The target was the ferredoxin component of a bacterial dibenzofuran dioxygenase: MTNNDVEVALPNVEGRTWRRACAAHDVPEDEGLCVGTLPPVSVFVTEGEYFCIDDTCTHETYSLADGWVADGFVECALHLAKFNLRTGEPLAPPATTAVAVHPVALVDGVLYVALPSAYLIKE

The starting binder was this nanobody, numbered sequentially along its chain: QLQLVESGGGLVQAGGSMRLSCAASRNTAFLVVGWHRQAPGKQRELVAKIIGEGTMYADSVKGRFTISRDNTKNTVYLQMNSLKVEDTAVYYCAARPSGLYWSYWGQGTQVTVSS

Modelled complex:
């Protein structure tokens, strides 16, 4: 696949740049996989659908990739917050702030995420 | 290099208890450590993990299994209570950096639960 083929398959999203995240088969069903950006983001899969959200829990500083995925939510390791993978919204208090959600595309077995330009690639 | 060695497996009657140990060759305090299991003919599944002070469990073992870590001994434990025949599997200790793949694995220890 050439760079031009990848660009045609990824629709323009205003204010965002597509970044390669990982191979789709590398995403675990019951956890997430952190992508090396700043701020960090994580990708998730549930029932064959892929999601990308900010990795840092808004209630605590735990990585959401280290959480547990069930029923379309990821639960933070301290059990104080669950976040809807599609919307980023917390299920209930004490978490009150949503995590940012980012578009995901699957192209030839590779996941791409559309991130704001302020998100940097970690070296 | 991190090496992980499981011990404590064996034969136990249903309703019984067993504790597995995972001895690490170095400190794992900054790693995610977890127990996976694989029953005959089944895919390997994560059953418990410990991340800093946090612990998480698969629904099938919640309330029966407890993971704990003793950093002074470089050892992670899995306490298994109210064991069921369905818990019969090879249990693997594994470790990973936060957010990444399970990159370190033990050899596994057999747990057999008889009715």
């Amino acid at each position: 696949m050439t760079n031009n083929d990848v660009e045609v398959a990824l629709p323009n999203v205003e204010g965002r740049t597509w970044r390669r995240a990982c191979a789709a088969h590398d995403v675990p069903e019951d956890e997430g996989l952190c992508v090396g950006t700043l701020p960090p983001v994580s990708v998730f899969v549930t029932e064959g659908e892929y999601f990308c959200i900010d990795d840092t829990c808004t209630h605590e500083t735990y990585s959401l990739a280290d959480g547990w995925v069930a029923d379309g939510f990821v639960e933070c390791a301290l059990h104080l917050a669950k976040f809807n993978l599609r919307t980023g919204e917390p299920l209930a208090p004490p978490a009150t702030t949503a995590v940012a959600v980012h578009p995901v595309a699957l192209v030839d077995g590779v996941l791409y995420v559309a991130l704001p330009s302020a998100y940097l690639i970690k070296e | 290099q991190l090496q992980l060695v499981e011990s404590g497996g064996g034969l136990v009657q249903a309703g019984g208890s067993m504790r597995l140990s995972c001895a690490a060759s170095r400190n794992t305090a900054f790693l995610v450590v977890g127990w996976h299991r694989q029953a005959p003919g089944k895919q390997r599944e994560l059953v418990a993990k410990i991340i800093g002070e946090g612990t998480m469990y698969a629904d099938s073992v919640k309330g029966r299994f407890t993971i704990s870590r003793d950093n002074t001994k470089n050892t992670v434990y899995l306490q298994m209570n109210s064991l069921k025949v369905e818990d019969t599997a090879v249990y693997y200790c594994a470790a990973r950096p936060s957010g990444l793949y399970w990159s370190y694995w033990g050899q596994g220890t057999q747990v057999t639960v008889s009715s």

All structures and binding outcomes here were computed predictions, and none was measured in an experiment.

The first variant carried G54A, in the binder's CDR2. The glycine had only grazed the target's Y62, A77 and L78. With alanine, the nanobody was predicted to bind better than the starting design. The new methyl group rested against target A77, although binder I51 lost its contact with target Y62. A small nonpolar group probably filled space that glycine had left empty, and it may also have steadied the loop. This variant became the reference, the best design so far and the one on which further mutations were made.

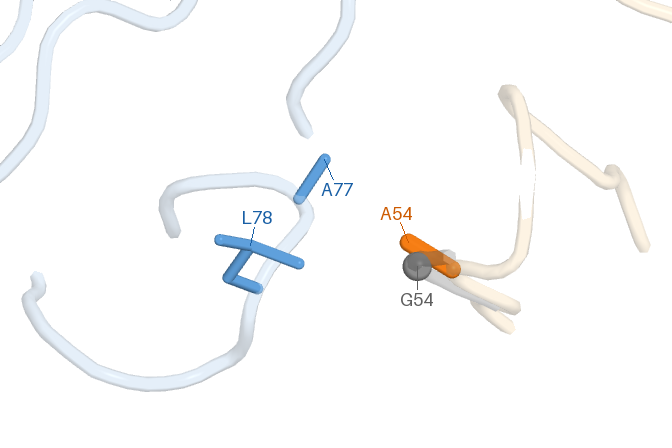
Binder mutation G54A is shown beside target A77 and L78, with the old residue in gray, the new one in orange and the target's residues in blue. In every panel, a dashed line is a polar contact in that particular model; the text goes by what most predictions agree on, which may be fewer bonds.

In CDR3, G99F put an aromatic ring on a residue that had worked through its backbone, forming hydrogen bonds to the backbone of target C34 and to target D66. The modelled interaction became far weaker, and the binder could no longer be placed reliably on the target. Backbones must come close to bond with each other, so there was probably no room for a ring. The glycine stayed.

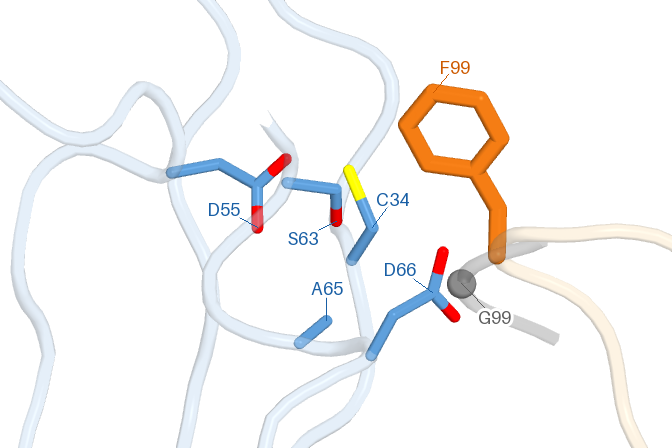
G99F is shown with target C34, D55, S63, A65 and D66.

Further along CDR3, W102M replaced a tryptophan that lay against target E31 and donated a hydrogen bond to it. This variant was predicted to bind much worse than the reference and was dropped. No dependable arrangement of the complex emerged. Methionine is flexible and has neither the flat ring nor its NH group, and either loss may have mattered beside the glutamate.

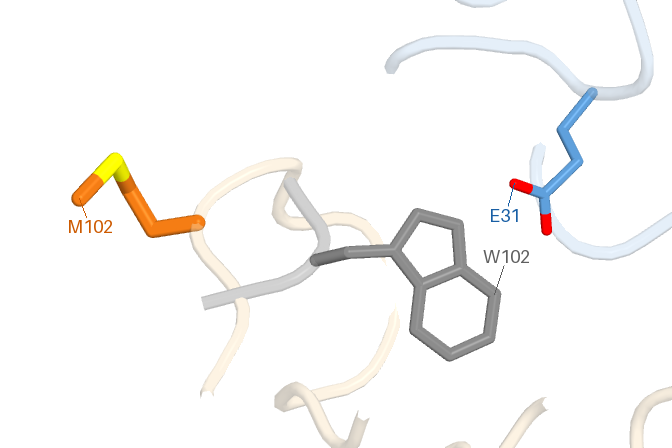
W102M is shown near target E31, with the variant laid onto the earlier design's pose.

M56V changed a CDR2 methionine that reached across the target's G67, W68, E75, A77 and H79. Predicted binding fell steeply, and the binder's position became uncertain. Valine is also hydrophobic, but it is shorter and branches next to the backbone, so it probably could not follow the same stretch of surface. The reference kept M56.

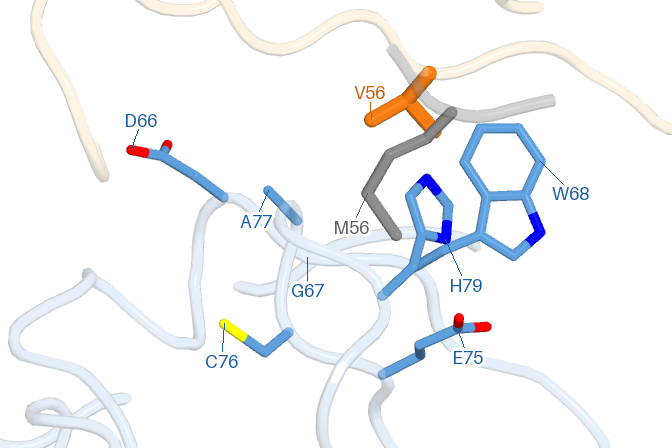
M56V is shown among target residues including G67, W68, E75, A77 and H79.

Nearby in CDR2, A58R put a long, positively charged side chain where alanine had touched target W68. The modelled interaction grew stronger. Arginine preserved the contact with W68 and added a salt bridge to target D30. The likely advantage was reach: its hydrocarbon stem could stay by the tryptophan while its charged tip met an acid that alanine could not use. A58R joined G54A in the reference.

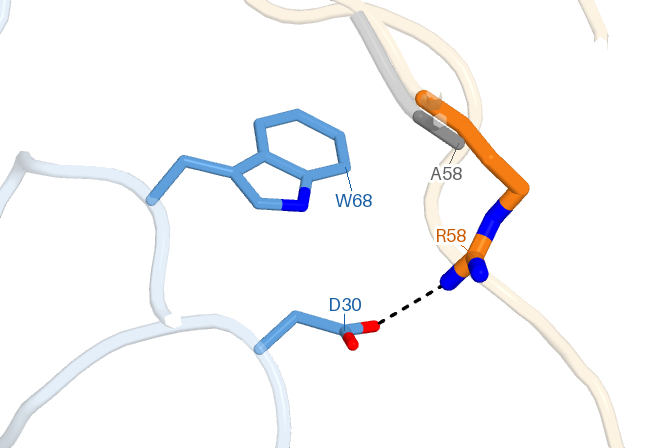
A58R is shown with target D30 and W68.

The next variant combined F30D in CDR1, Y57F in CDR2 and Y101R in CDR3. Binder F30 had made no lasting contact with the target, and binder Y57 had only brushed target W68. Binder Y101 had hydrogen-bonded to target D26 and lain against both that residue and target L33. Together, the mutations were predicted to improve binding, and all three were carried forward.

The binder's new D30 still had no steady partner, and its F57 remained at the fringe of target W68. R101 gave up target L33 but stayed against D26, now with a salt bridge. That charge pair was a plausible source of the gain, though no mutation could be given the credit when all three had arrived together.

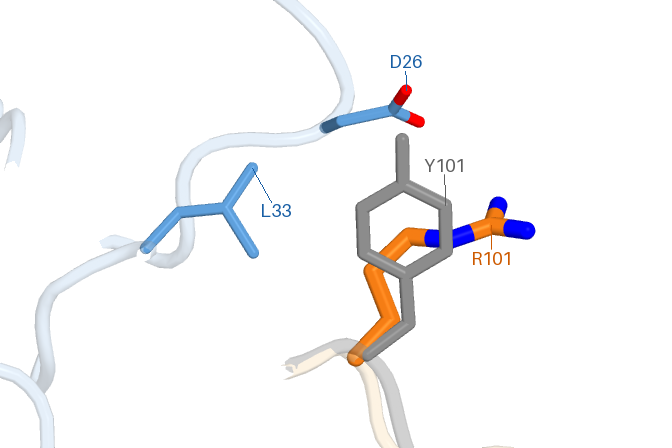
Y101R is shown with target D26 and L33.

R96F exchanged charge for an aromatic ring at a CDR3 position that formed salt bridges with both E31 and D66 of the target. The result was a far weaker modelled interaction, with no trustworthy placement of the binder. Phenylalanine could pair with neither carboxylate, and bringing those acids into an interface without the arginine's countercharge was probably costly. R96 was retained.

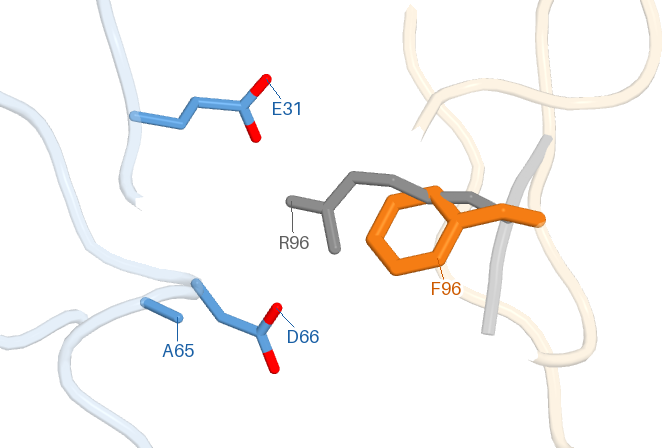
R96F is shown with target E31, A65 and D66.

G99N returned to the CDR3 glycine whose backbone bonded to target C34 and D66, this time with a modest polar side chain. The variant was predicted to bind worse and was set aside. Asparagine kept the backbone hydrogen bond to D66 and touched C34, but the bond between the two backbones was gone. Elsewhere, binder A54 lost a contact that it made with target Y62 in the reference, and binder D59 came near the similarly charged target D71. Taken with G99F, this suggested that a side chain here obstructed the close approach of the loop, the bulkier one more severely.

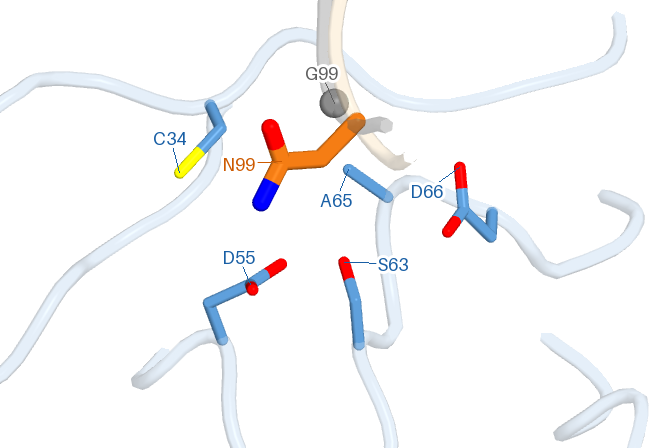
G99N is shown with target C34, D55, S63, A65 and D66.

R101D reversed the charge of the CDR3 arginine that leaned on target D26 and formed a salt bridge with it. The modelled interaction weakened, so arginine stayed. The aspartate sat close to D26, which probably turned an attraction into a repulsion. This single mutation supported a role for charge at position 101, although it did not establish how much arginine had offered over the original tyrosine.

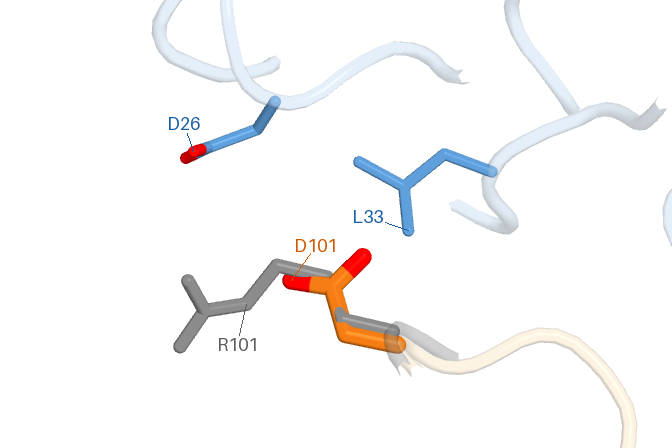
R101D is shown with target D26 and L33.

Back in CDR2, A54L enlarged the alanine that sat against target Y62 and A77. Predicted binding was essentially unchanged. Leucine held both contacts and also reached target L78. In the framework, binder L46 came against target D30 and made a backbone hydrogen bond to it, while binder D59 approached the negative charge of target D71. The gains and the possible repulsion may have cancelled, or each may have mattered little. Touching more of the target had brought no clear benefit, and the reference kept alanine.

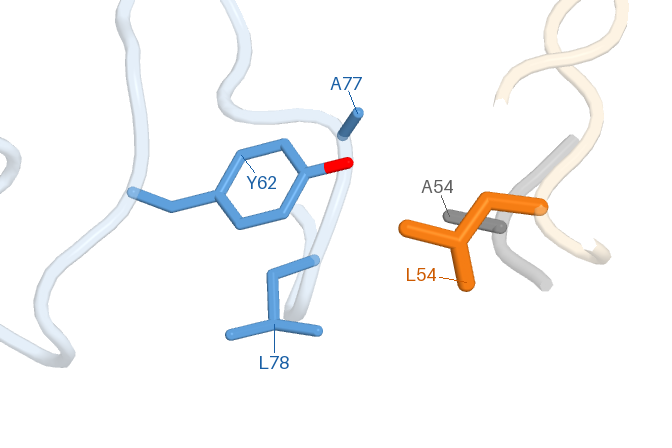
A54L is shown with target Y62, A77 and L78.

S98T added a methyl group to the CDR3 serine that hydrogen-bonded to target D66. This variant was predicted to bind far worse and was discarded. Threonine still touched D66, but without the hydrogen bond. Binder A54 also parted from target Y62, and binder D59 drew near target D71. Although threonine has a hydroxyl too, its branch may have kept that group from pointing at the carboxylate. A substitution that looks conservative can be costly where a bond depends on exact geometry.

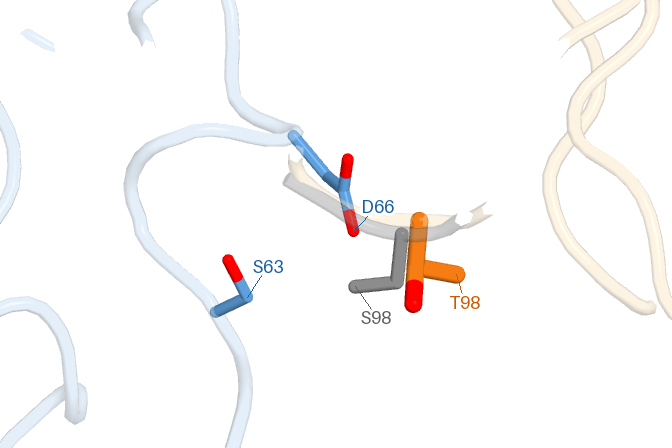
S98T is shown with target S63 and D66.

F57V removed the aromatic ring from a CDR2 residue that made only glancing contact with target W68. The modelled interaction was about as strong as before. Valine skimmed W68 much as phenylalanine had, which suggested that the interface depended little on this side chain. With no clear gain from the mutation, F57 remained.

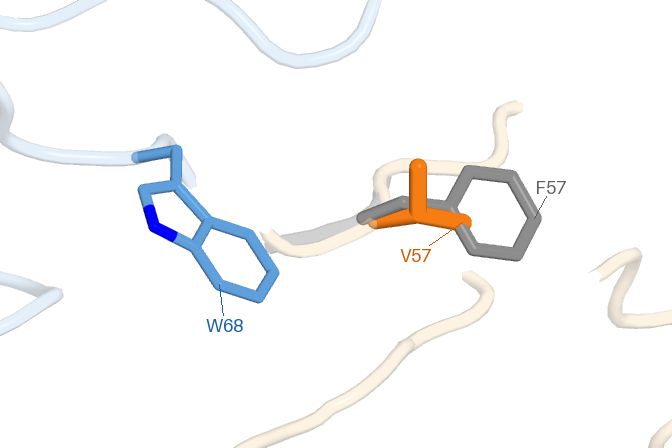
F57V is shown with target W68.

K49N shortened and neutralized a CDR2 lysine. That lysine formed a salt bridge with target E31, donated hydrogen bonds to the backbone of target D66 and G67, and lay along target W68. Binding was predicted to be much worse. Asparagine made only marginal contact with E31, D66 and W68, and binder A54 lost its hold on target Y62. Being polar was apparently not enough: the site seemed to need a side chain long enough to pass the tryptophan and deliver a positive charge among the oxygens. The lysine was kept.

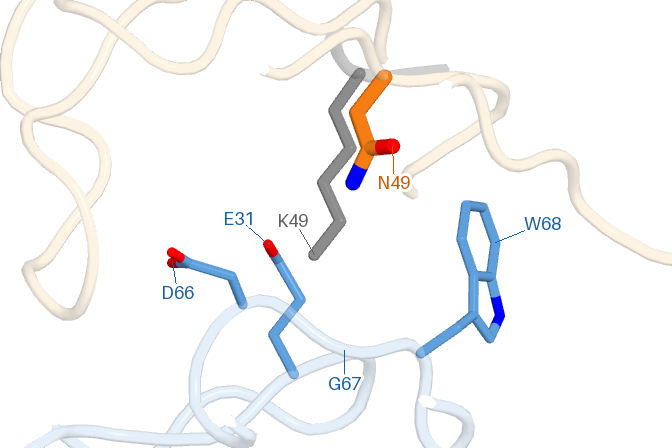
K49N is shown with target E31, D66, G67 and W68.

W102N put a small amide in place of the CDR3 tryptophan that touched and hydrogen-bonded to target E31. The modelled interaction got weaker, and the mutation was not adopted. Asparagine found no steady partner on the target. Binder L46 gained contact with target D30 and binder K49 settled against target E31, while binder A54 lost target Y62. Asparagine can donate a hydrogen bond but was probably too short to do so here. Both replacements at this position pointed to the value of the tryptophan ring, though the contacts did not explain why methionine had fared worse.

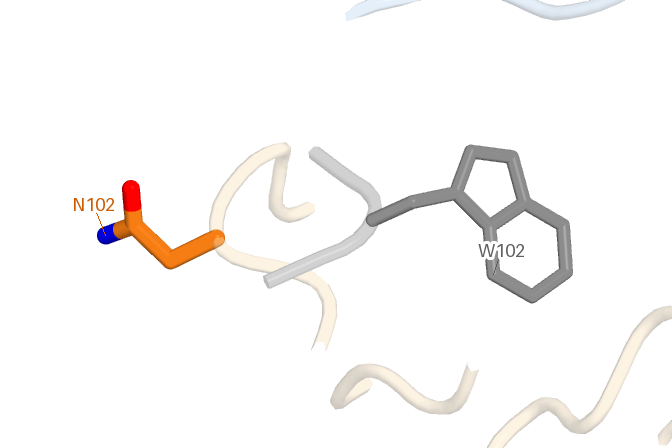
W102N is shown with the old binder laid onto the new pose and no target residue near enough to be drawn.

A54W placed the largest side chain at the CDR2 position where alanine met target Y62 and A77. The nanobody was predicted to bind worse, and alanine again stayed. Tryptophan touched target Y62, A77 and L78, just as leucine had, so its partners alone did not account for the difference. Perhaps the site rewarded a methyl group and tolerated leucine, but could fit a broad, rigid ring only with some strain.

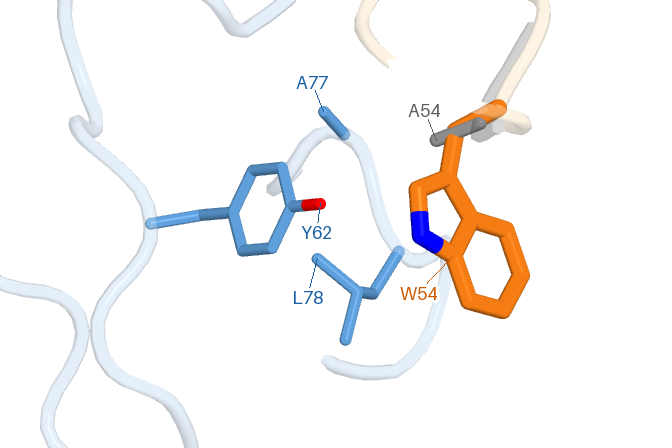
A54W is shown with target Y62, A77 and L78.

R96L substituted an aliphatic side chain for the CDR3 arginine that bridged target E31 and D66. The modelled interaction weakened sharply, leaving no well-defined binding arrangement, and the variant was rejected. Leucine and phenylalanine differ in shape yet had fared alike, which pointed to the missing charged group and its salt bridges as the common cause.

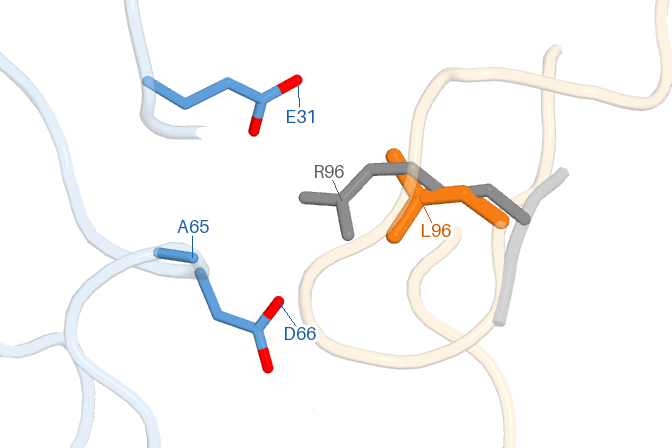
R96L is shown with target E31, A65 and D66.

S98R brought a positive charge to the CDR3 position where serine hydrogen-bonded to target D66. This variant was predicted to bind worse than the reference, so serine remained. Arginine lay against D66 but formed neither a salt bridge nor a hydrogen bond with it, and binder A54 lost contact with target Y62. Opposite charges probably helped only when the geometry let them pair. Both replacements of this serine had lost its hydrogen bond, though the contacts left it unclear why threonine cost more than the much larger arginine.

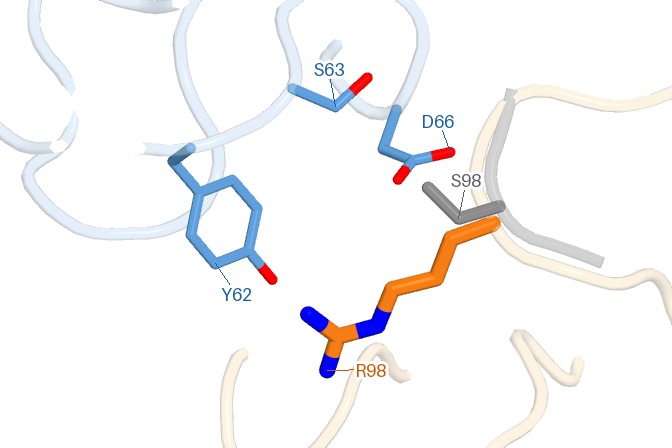
S98R is shown with target Y62, S63 and D66.

The best design overall was therefore the reference carrying F30D, G54A, Y57F, A58R and Y101R. It was predicted to bind far better than the starting nanobody, and its interface was modelled with confidence.

Its sequence was: QLQLVESGGGLVQAGGSMRLSCAASRNTADLVVGWHRQAPGKQRELVAKIIGEATMFRDSVKGRFTISRDNTKNTVYLQMNSLKVEDTAVYYCAARPSGLRWSYWGQGTQVTVSS

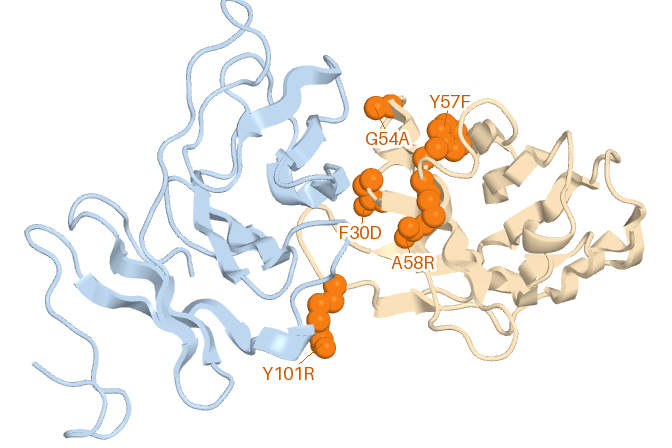
The whole final complex is shown with the target in pale blue, the binder in pale orange and the side chains that differ from the start as orange spheres.

What the predictions favored against this target was, above all, well-placed positive charge facing its acidic residues. Binder K49 paired with target E31, binder R96 with target E31 and D66, binder R58 with target D30, and binder R101 with target D26. Around those pairs, they favored a long, flexible methionine at binder position 56 to cover the target surface near W68 and A77, and a small to medium nonpolar residue at position 54. In CDR3, they preferred serine at 98 for its hydrogen bond to target D66, glycine at 99 to let the backbone meet target C34, and tryptophan at 102 against target E31. Binder position 57 was more forgiving.

The changes to avoid, by the same predictions, were removing the charge at binder positions 49 or 96, putting an acid at 101, shortening 56 or 102, adding bulk at 98 or 99, and going as large as tryptophan at 54.